Researcher: How does a nanobody grip a site where aromatic side chains lie among charged ones, and a helix sits beside a strand? It has to cover the greasy surface while leaving polar groups with partners. The target is an endonuclease domain-containing protein from Alphaproteobacteria, possibly just one domain of it.

Target sequence: MRDRKPMRDGQDAGLARKLRRKANAPETAAWSALRTLRARGIAVRRQHPVGRHIVDFAIVRRRIVIEIDGGVHRLPEVALRDQQRQAAIESLGWRVIRIDAASAMNSGWLVAFLEKELGL

Starting nanobody: DVQLVESGGGLVQPGGSLRLSCAASGRTFSLSEMGWFRQAPGKEREFIGAIRLSDGTTYYALSEKGRFTISRDNSKNTLYLQMNSLRPEDTAVYYCAARDKRYTVAGPYGYWGQGTLVTVSS

This is the structural model for those sequences.
Amino acid sequence: MRDRKPMRDGQDAGLARKLRRKANAPETAAWSALRTLRARGIAVRRQHPVGRHIVDFAIVRRRIVIEIDGGVHRLPEVALRDQQRQAAIESLGWRVIRIDAASAMNSGWLVAFLEKELGL
Amino acid sequence: DVQLVESGGGLVQPGGSLRLSCAASGRTFSLSEMGWFRQAPGKEREFIGAIRLSDGTTYYALSEKGRFTISRDNSKNTLYLQMNSLRPEDTAVYYCAARDKRYTVAGPYGYWGQGTLVTVSS
């Protein structure tokens, strides 16, 4: 789970913003592409609560969660935590689509892939 | 352990057609998806379309809808890109790429060919 600062307070606001931007580049690129789906009738919510988790993106009407996967060389304990998180989200009736961070940076691919997955 | 080699590029007049081929060799049974990308000079690499090897399902970028068709010859491990009604803005190096089955649905394209140049000009 990506650590999100809820508020912009404290003395290190400038540094925190820089670190968040750098850490969130794939999510930001994905959002730029995903928000265009509204014209196709698909409303995508960003940083949406599902149970006790905050997911990267949600299509609430379809109960679909879209998560940007940070990388393939994760530590085993991180991989286990990700599996447990996904299982918890799925137990609440959501389908989870995990997208590699590099692929999320390719907006053309991302939109084409999701349109196919959503039947558009 | 997978090699991709594109061919079929060249010079073509506006309005013409061209078919690109991508020959895959090596551990091709490990592949889950193959696709086409292109990169024009000074521009970012652009997704064209892909085919899932498990069921033959294709999907395309909206910008290429209707003019380009992806197909595959399983007996030869060859991916094709049929390009019709070509325009000067289609001038680019075209790349074949593939994903390994070990990655989840949206894993990275880990294998790339060297590219083949397509020039559309009078």

Modeller: All the structures here, and all the effects on binding, are computed rather than measured. Numbering runs sequentially along each chain, without an antibody scheme. At the start, the binder's framework and CDR2 meet the target helix carrying Trp109, Ala112, Phe113, Lys116 and Glu117, while CDR3 reaches the strand around target Asp100.

Researcher: Each trial is compared with the best design so far, the incumbent. What happens with binder Gly107 to Arg?

Modeller: This CDR3 glycine makes a backbone hydrogen bond to target Ser103. Computed binding goes down sharply, and the start remains the incumbent. The variant cannot be placed reliably on the target, possibly because the loop lies too close to admit a long side chain.

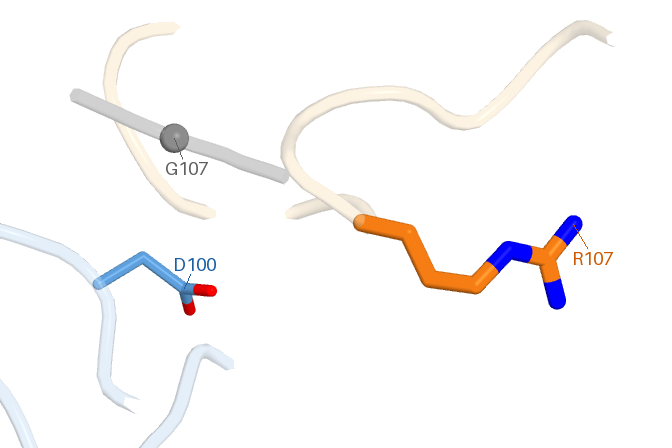
Binder Gly107 to Arg, overlaid on the earlier pose near target Asp100, with the old residue gray, the new one orange and target residues blue. Each close-up shows one of several predicted models, with close polar atoms joined by dashes; the text counts only contacts that most of the models share.

Researcher: What about binder Thr57 to Ser together with Tyr103 to Ser?

Modeller: Thr57 in CDR2 rests against target Lys116, and Tyr103 in CDR3 against target Val72. The pair brings a large predicted gain and is carried forward. Ser57 now hydrogen-bonds to Lys116, while binder Ser103 has no lasting contact. Binder Tyr59 loses its hydrogen bond to target Trp109, and binder Phe47 and Ala106 lose contact with target Gly108 and Ile99, respectively. The new bond may help, but neither swap can be credited alone.

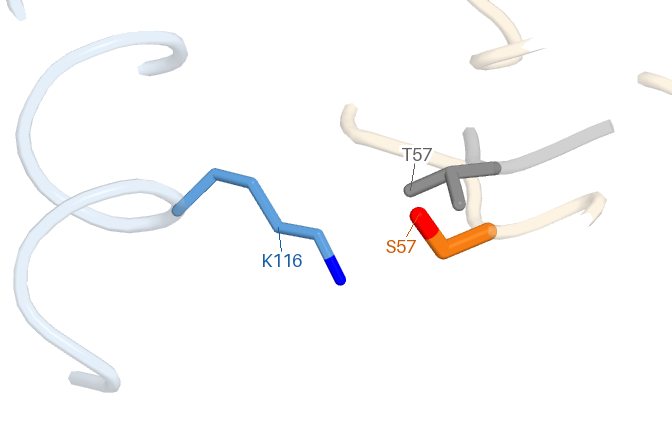
Binder Thr57 to Ser, with target Lys116.

Researcher: And binder Ser54 to Arg?

Modeller: Ser54 in CDR2 has no stable partner on the target. Computed binding is essentially unchanged, so the incumbent stays. Arginine finds no partner either, which suggests the position lies outside the interface.

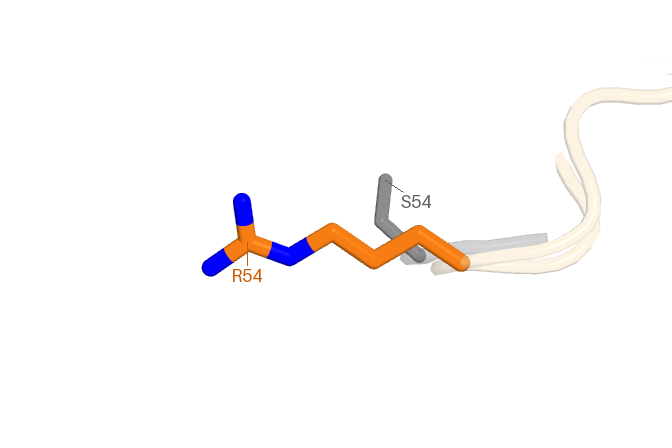
Binder Ser54 to Arg, with no target residue near enough to draw.

Researcher: What does binder Thr104 to Arg do?

Modeller: Thr104 in CDR3 only grazes target Arg98. The swap is predicted to be about neutral and is not kept. Arginine brushes target Gln86 and Arg98, probably too lightly for its charge to matter.

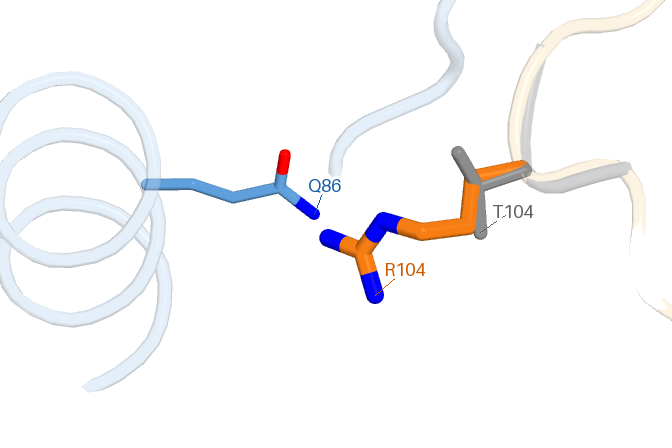
Binder Thr104 to Arg, with target Gln86.

Researcher: How does binder Tyr59 to Lys fare?

Modeller: This CDR2 ring lies against target Ala112, Phe113 and Lys116. Replacing it is predicted to weaken binding greatly, so tyrosine stays. No dependable bound arrangement emerges. A flexible cation is probably a poor substitute for a broad ring on this helix, especially beside Lys116.

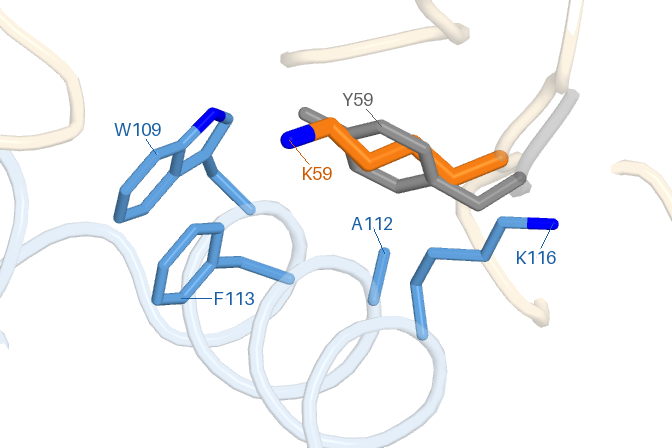
Binder Tyr59 to Lys, with target Trp109, Ala112, Phe113 and Lys116.

Researcher: What about binder Arg99 to Val?

Modeller: Arg99 in CDR3 makes no persistent target contact. Computed binding goes up, and Val99 joins the incumbent. Valine makes none either, but other contacts shift: binder Phe47 regains target Gly108, and binder Tyr59 again hydrogen-bonds to target Trp109. Binder Ser57 loses its bond to target Lys116, and binder Val105 its packing against target Ile99. The effect may be indirect, through loop shape or charge, but the contacts do not settle it.

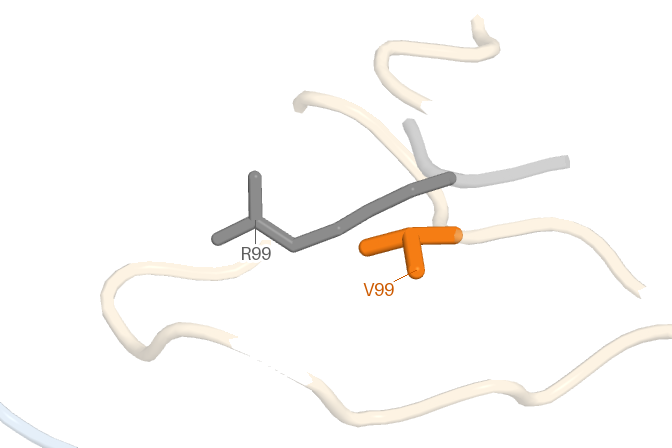
Binder Arg99 to Val, with no target residue near enough to draw.

Researcher: And binder Glu33 to Lys with Tyr59 to Ala?

Modeller: Glu33 in CDR1 just reaches target Trp109. Tyr59 hydrogen-bonds to that residue and covers target Ala112, Phe113 and Lys116. The predicted loss is large, and neither swap is kept. The model finds no trustworthy placement. Losing the ring is a plausible cause, given the earlier lysine at 59, though the charge reversal may contribute.

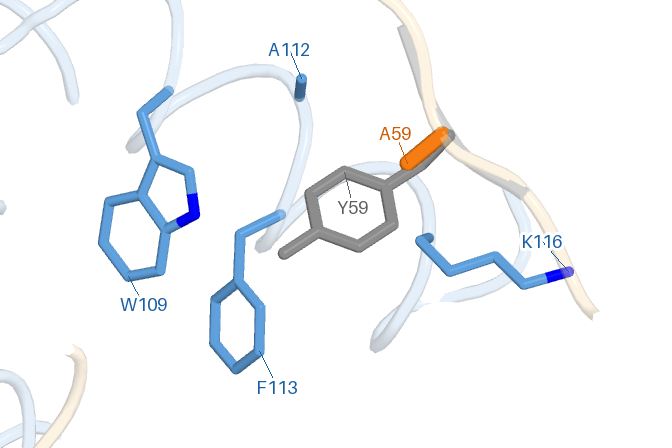
Binder Tyr59 to Ala, overlaid on the earlier pose, with target Trp109, Ala112, Phe113 and Lys116.

Researcher: What comes of binder Ala106 to Leu with Pro108 to Asn, both in CDR3?

Modeller: Ala106 pairs its backbone with those of target Arg98 and Asp100, and nestles against target Trp109 and Phe113. Pro108 leans on Asp100. Computed binding holds about level, leaving the incumbent in place. Leucine keeps both backbone bonds and Phe113 but loses Trp109, and asparagine only skims Asp100. Binder Val105 trades target Arg98 for Ile99. The swaps could each be neutral, or could cancel.

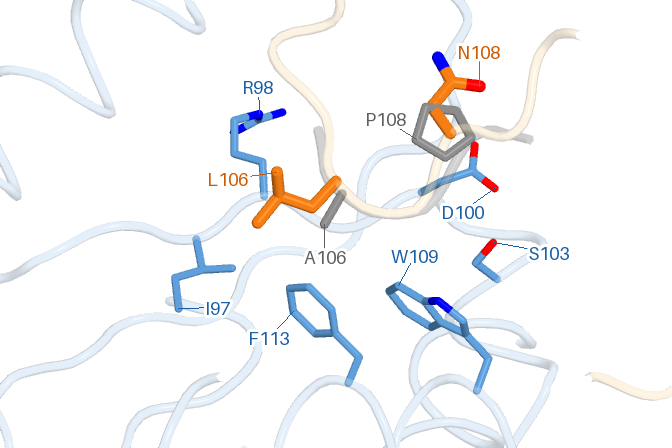
Binder Ala106 to Leu and Pro108 to Asn, with target residues including Arg98, Asp100, Trp109 and Phe113.

Researcher: How about binder Ser57 to Phe?

Modeller: In the incumbent, Ser57 has only slight contact with target Lys116. The swap is computed to be strongly unfavorable and is dropped. The ring does lie against Lys116, but binder Arg52 now sits close to that same lysine. Repulsion between the two positive charges may outweigh the added packing.

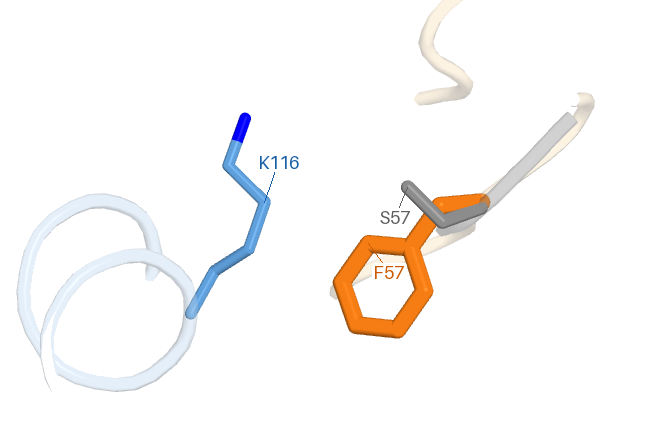
Binder Ser57 to Phe, with target Lys116.

Researcher: And binder Ala106 to Pro with Pro108 to Ser?

Modeller: Ala106 bonds to the target backbone at Arg98 and Asp100 and touches Trp109 and Phe113, while Pro108 rests on Asp100. Computed binding falls steeply, so the incumbent stands. Pro106 contacts target Ile99, Trp109 and Phe113 and makes a backbone hydrogen bond to target Ser103, which binder Ser108 grazes. Both bonds to the strand are gone, and binder Val105 loses target Asp69 and Arg98. Proline has no backbone NH to donate, which could disrupt the pairing, though this trial does not isolate it.

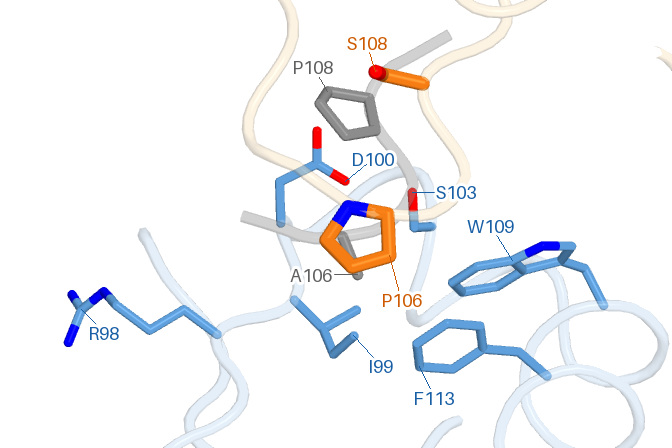
Binder Ala106 to Pro and Pro108 to Ser, with target Arg98, Ile99, Asp100, Ser103, Trp109 and Phe113.

Researcher: What does binder Pro108 to Ala do?

Modeller: The proline sits against target Asp100. This swap is predicted to strengthen binding and enters the incumbent. Alanine hardly reaches Asp100, but binder Val105 regains target Ile99, and Arg45 in the binder's framework gains a backbone hydrogen bond to target Asn106. Removing the rigid ring may let the binder settle more closely elsewhere.

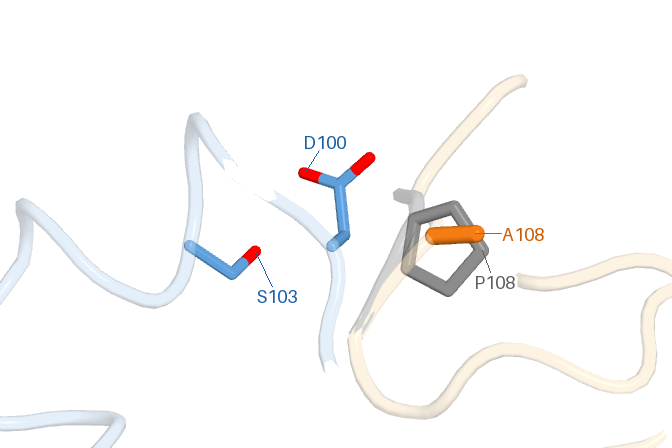
Binder Pro108 to Ala, with target Asp100 and Ser103.

Researcher: What about binder Arg52 to Glu with Thr104 to Ser?

Modeller: Arg52 in CDR2 forms a salt bridge with target Glu117, and Thr104 brushes target Arg98. A large predicted loss follows, and both swaps are discarded. The bound position becomes uncertain. Facing Glu117 with another acid is the likelier cause, since position 104 tolerates arginine, but that is an inference.

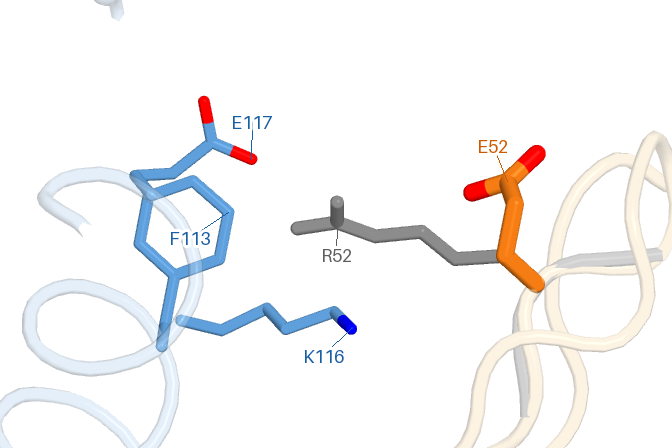
Binder Arg52 to Glu, overlaid on the earlier pose, with target Phe113, Lys116 and Glu117.

Researcher: How does binder Ser57 to Thr with Ala106 to Pro turn out?

Modeller: Ser57 skims target Lys116, while Ala106 holds its two strand bonds and touches target Trp109 and Phe113. Computed binding goes far down, and the incumbent is retained. Threonine lies against Lys116. Proline keeps both aromatic contacts and the bond to target Asp100 but loses the one to Arg98, and binder Arg45 loses its bond to target Asn106. The missing NH again fits, although threonine may share responsibility.

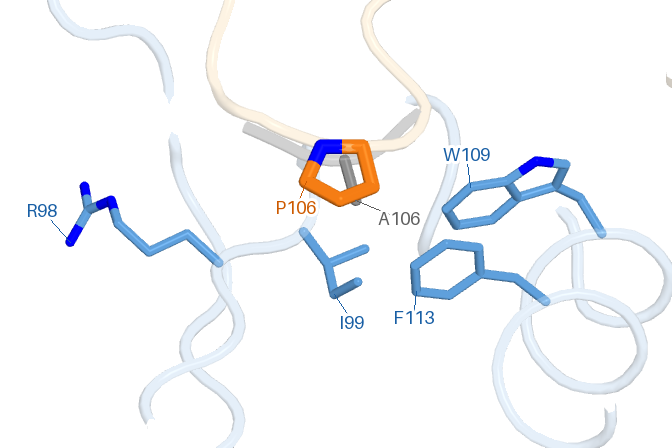
Binder Ala106 to Pro, with target Arg98, Ile99, Trp109 and Phe113.

Researcher: And binder Ser57 to Trp?

Modeller: Serine offers just that light touch on target Lys116. Tryptophan is computed to be unfavorable, so serine stays. Like phenylalanine, it rests against Lys116 without benefit. Bulk seems unwelcome here, though the contacts do not show why.

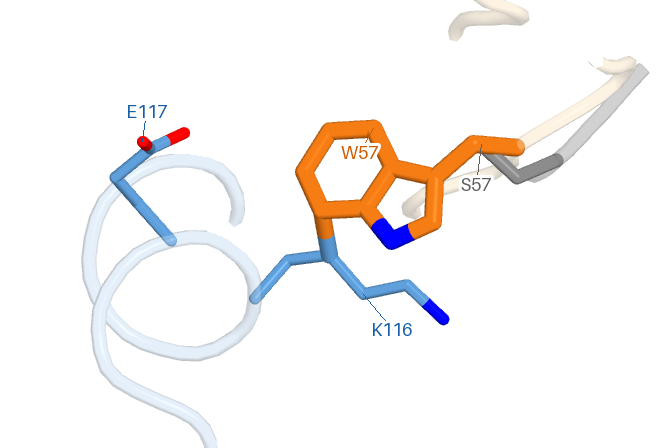
Binder Ser57 to Trp, with target Lys116 and Glu117.

Researcher: What happens with binder Ala106 to Leu on its own?

Modeller: Alanine bonds to target Arg98 and Asp100 and fits against Trp109 and Phe113. Computed binding goes down, and alanine is kept. Leucine preserves the backbone bonds and Phe113 but again loses Trp109. Binder Val105 loses target Arg98, while binder Ala108 settles onto Asp100. A methyl group probably fits the aromatic pair better. In the earlier leucine trial, removing Pro108 may have offset this cost.

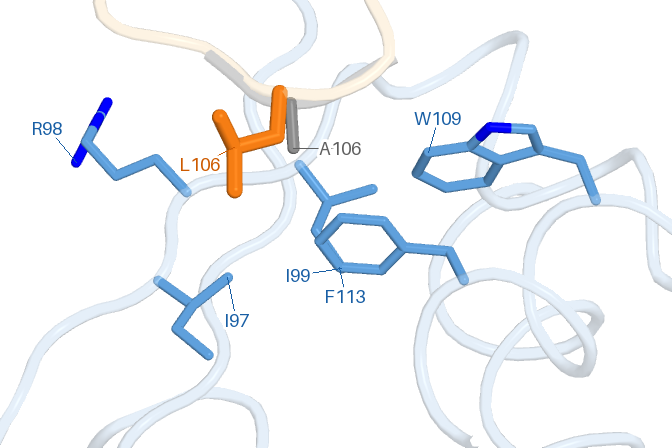
Binder Ala106 to Leu, with target Ile97, Arg98, Ile99, Trp109 and Phe113.

Researcher: Which design ranks best overall?

Modeller: The one carrying binder Thr57 to Ser, Arg99 to Val, Tyr103 to Ser and Pro108 to Ala. It shows a large predicted gain over the start, and its interface is modelled with confidence.

Its sequence: DVQLVESGGGLVQPGGSLRLSCAASGRTFSLSEMGWFRQAPGKEREFIGAIRLSDGSTYYALSEKGRFTISRDNSKNTLYLQMNSLRPEDTAVYYCAAVDKRSTVAGAYGYWGQGTLVTVSS

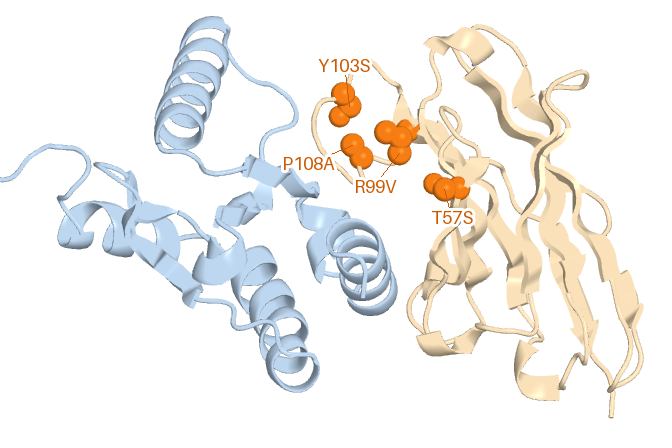
The whole final complex, with the target pale blue, the binder pale orange and side chains that differ from the start as orange spheres.

Researcher: So what does this target want from a binder?

Modeller: Along the target helix, the predictions favor aromatic cover and a complementary charge. Binder Phe47 lies over Gly108, Trp109 and Ala112. Binder Tyr59 hydrogen-bonds to Trp109 and covers Ala112, Phe113 and Lys116, and positive binder Arg52 pairs with Glu117.

Along the target strand, they favor compact CDR3 residues with backbone groups free to pair. Binder Val105 contacts Asp69 and Arg98 through Asp100. Binder Ala106 bonds to Arg98 and Asp100 while fitting against Trp109 and Phe113, and binder Gly107 bonds to target Ser103. Binder Arg45 adds a backbone hydrogen bond to target Asn106.

Elsewhere on the binder, they favor a small serine at 57, valine over arginine at 99 and alanine over proline at 108. They argue against large rings at 57, losing the ring at 59, arginine at 107 and leucine at 106. From paired swaps only, they also disfavor proline at 106 and an acid at 52.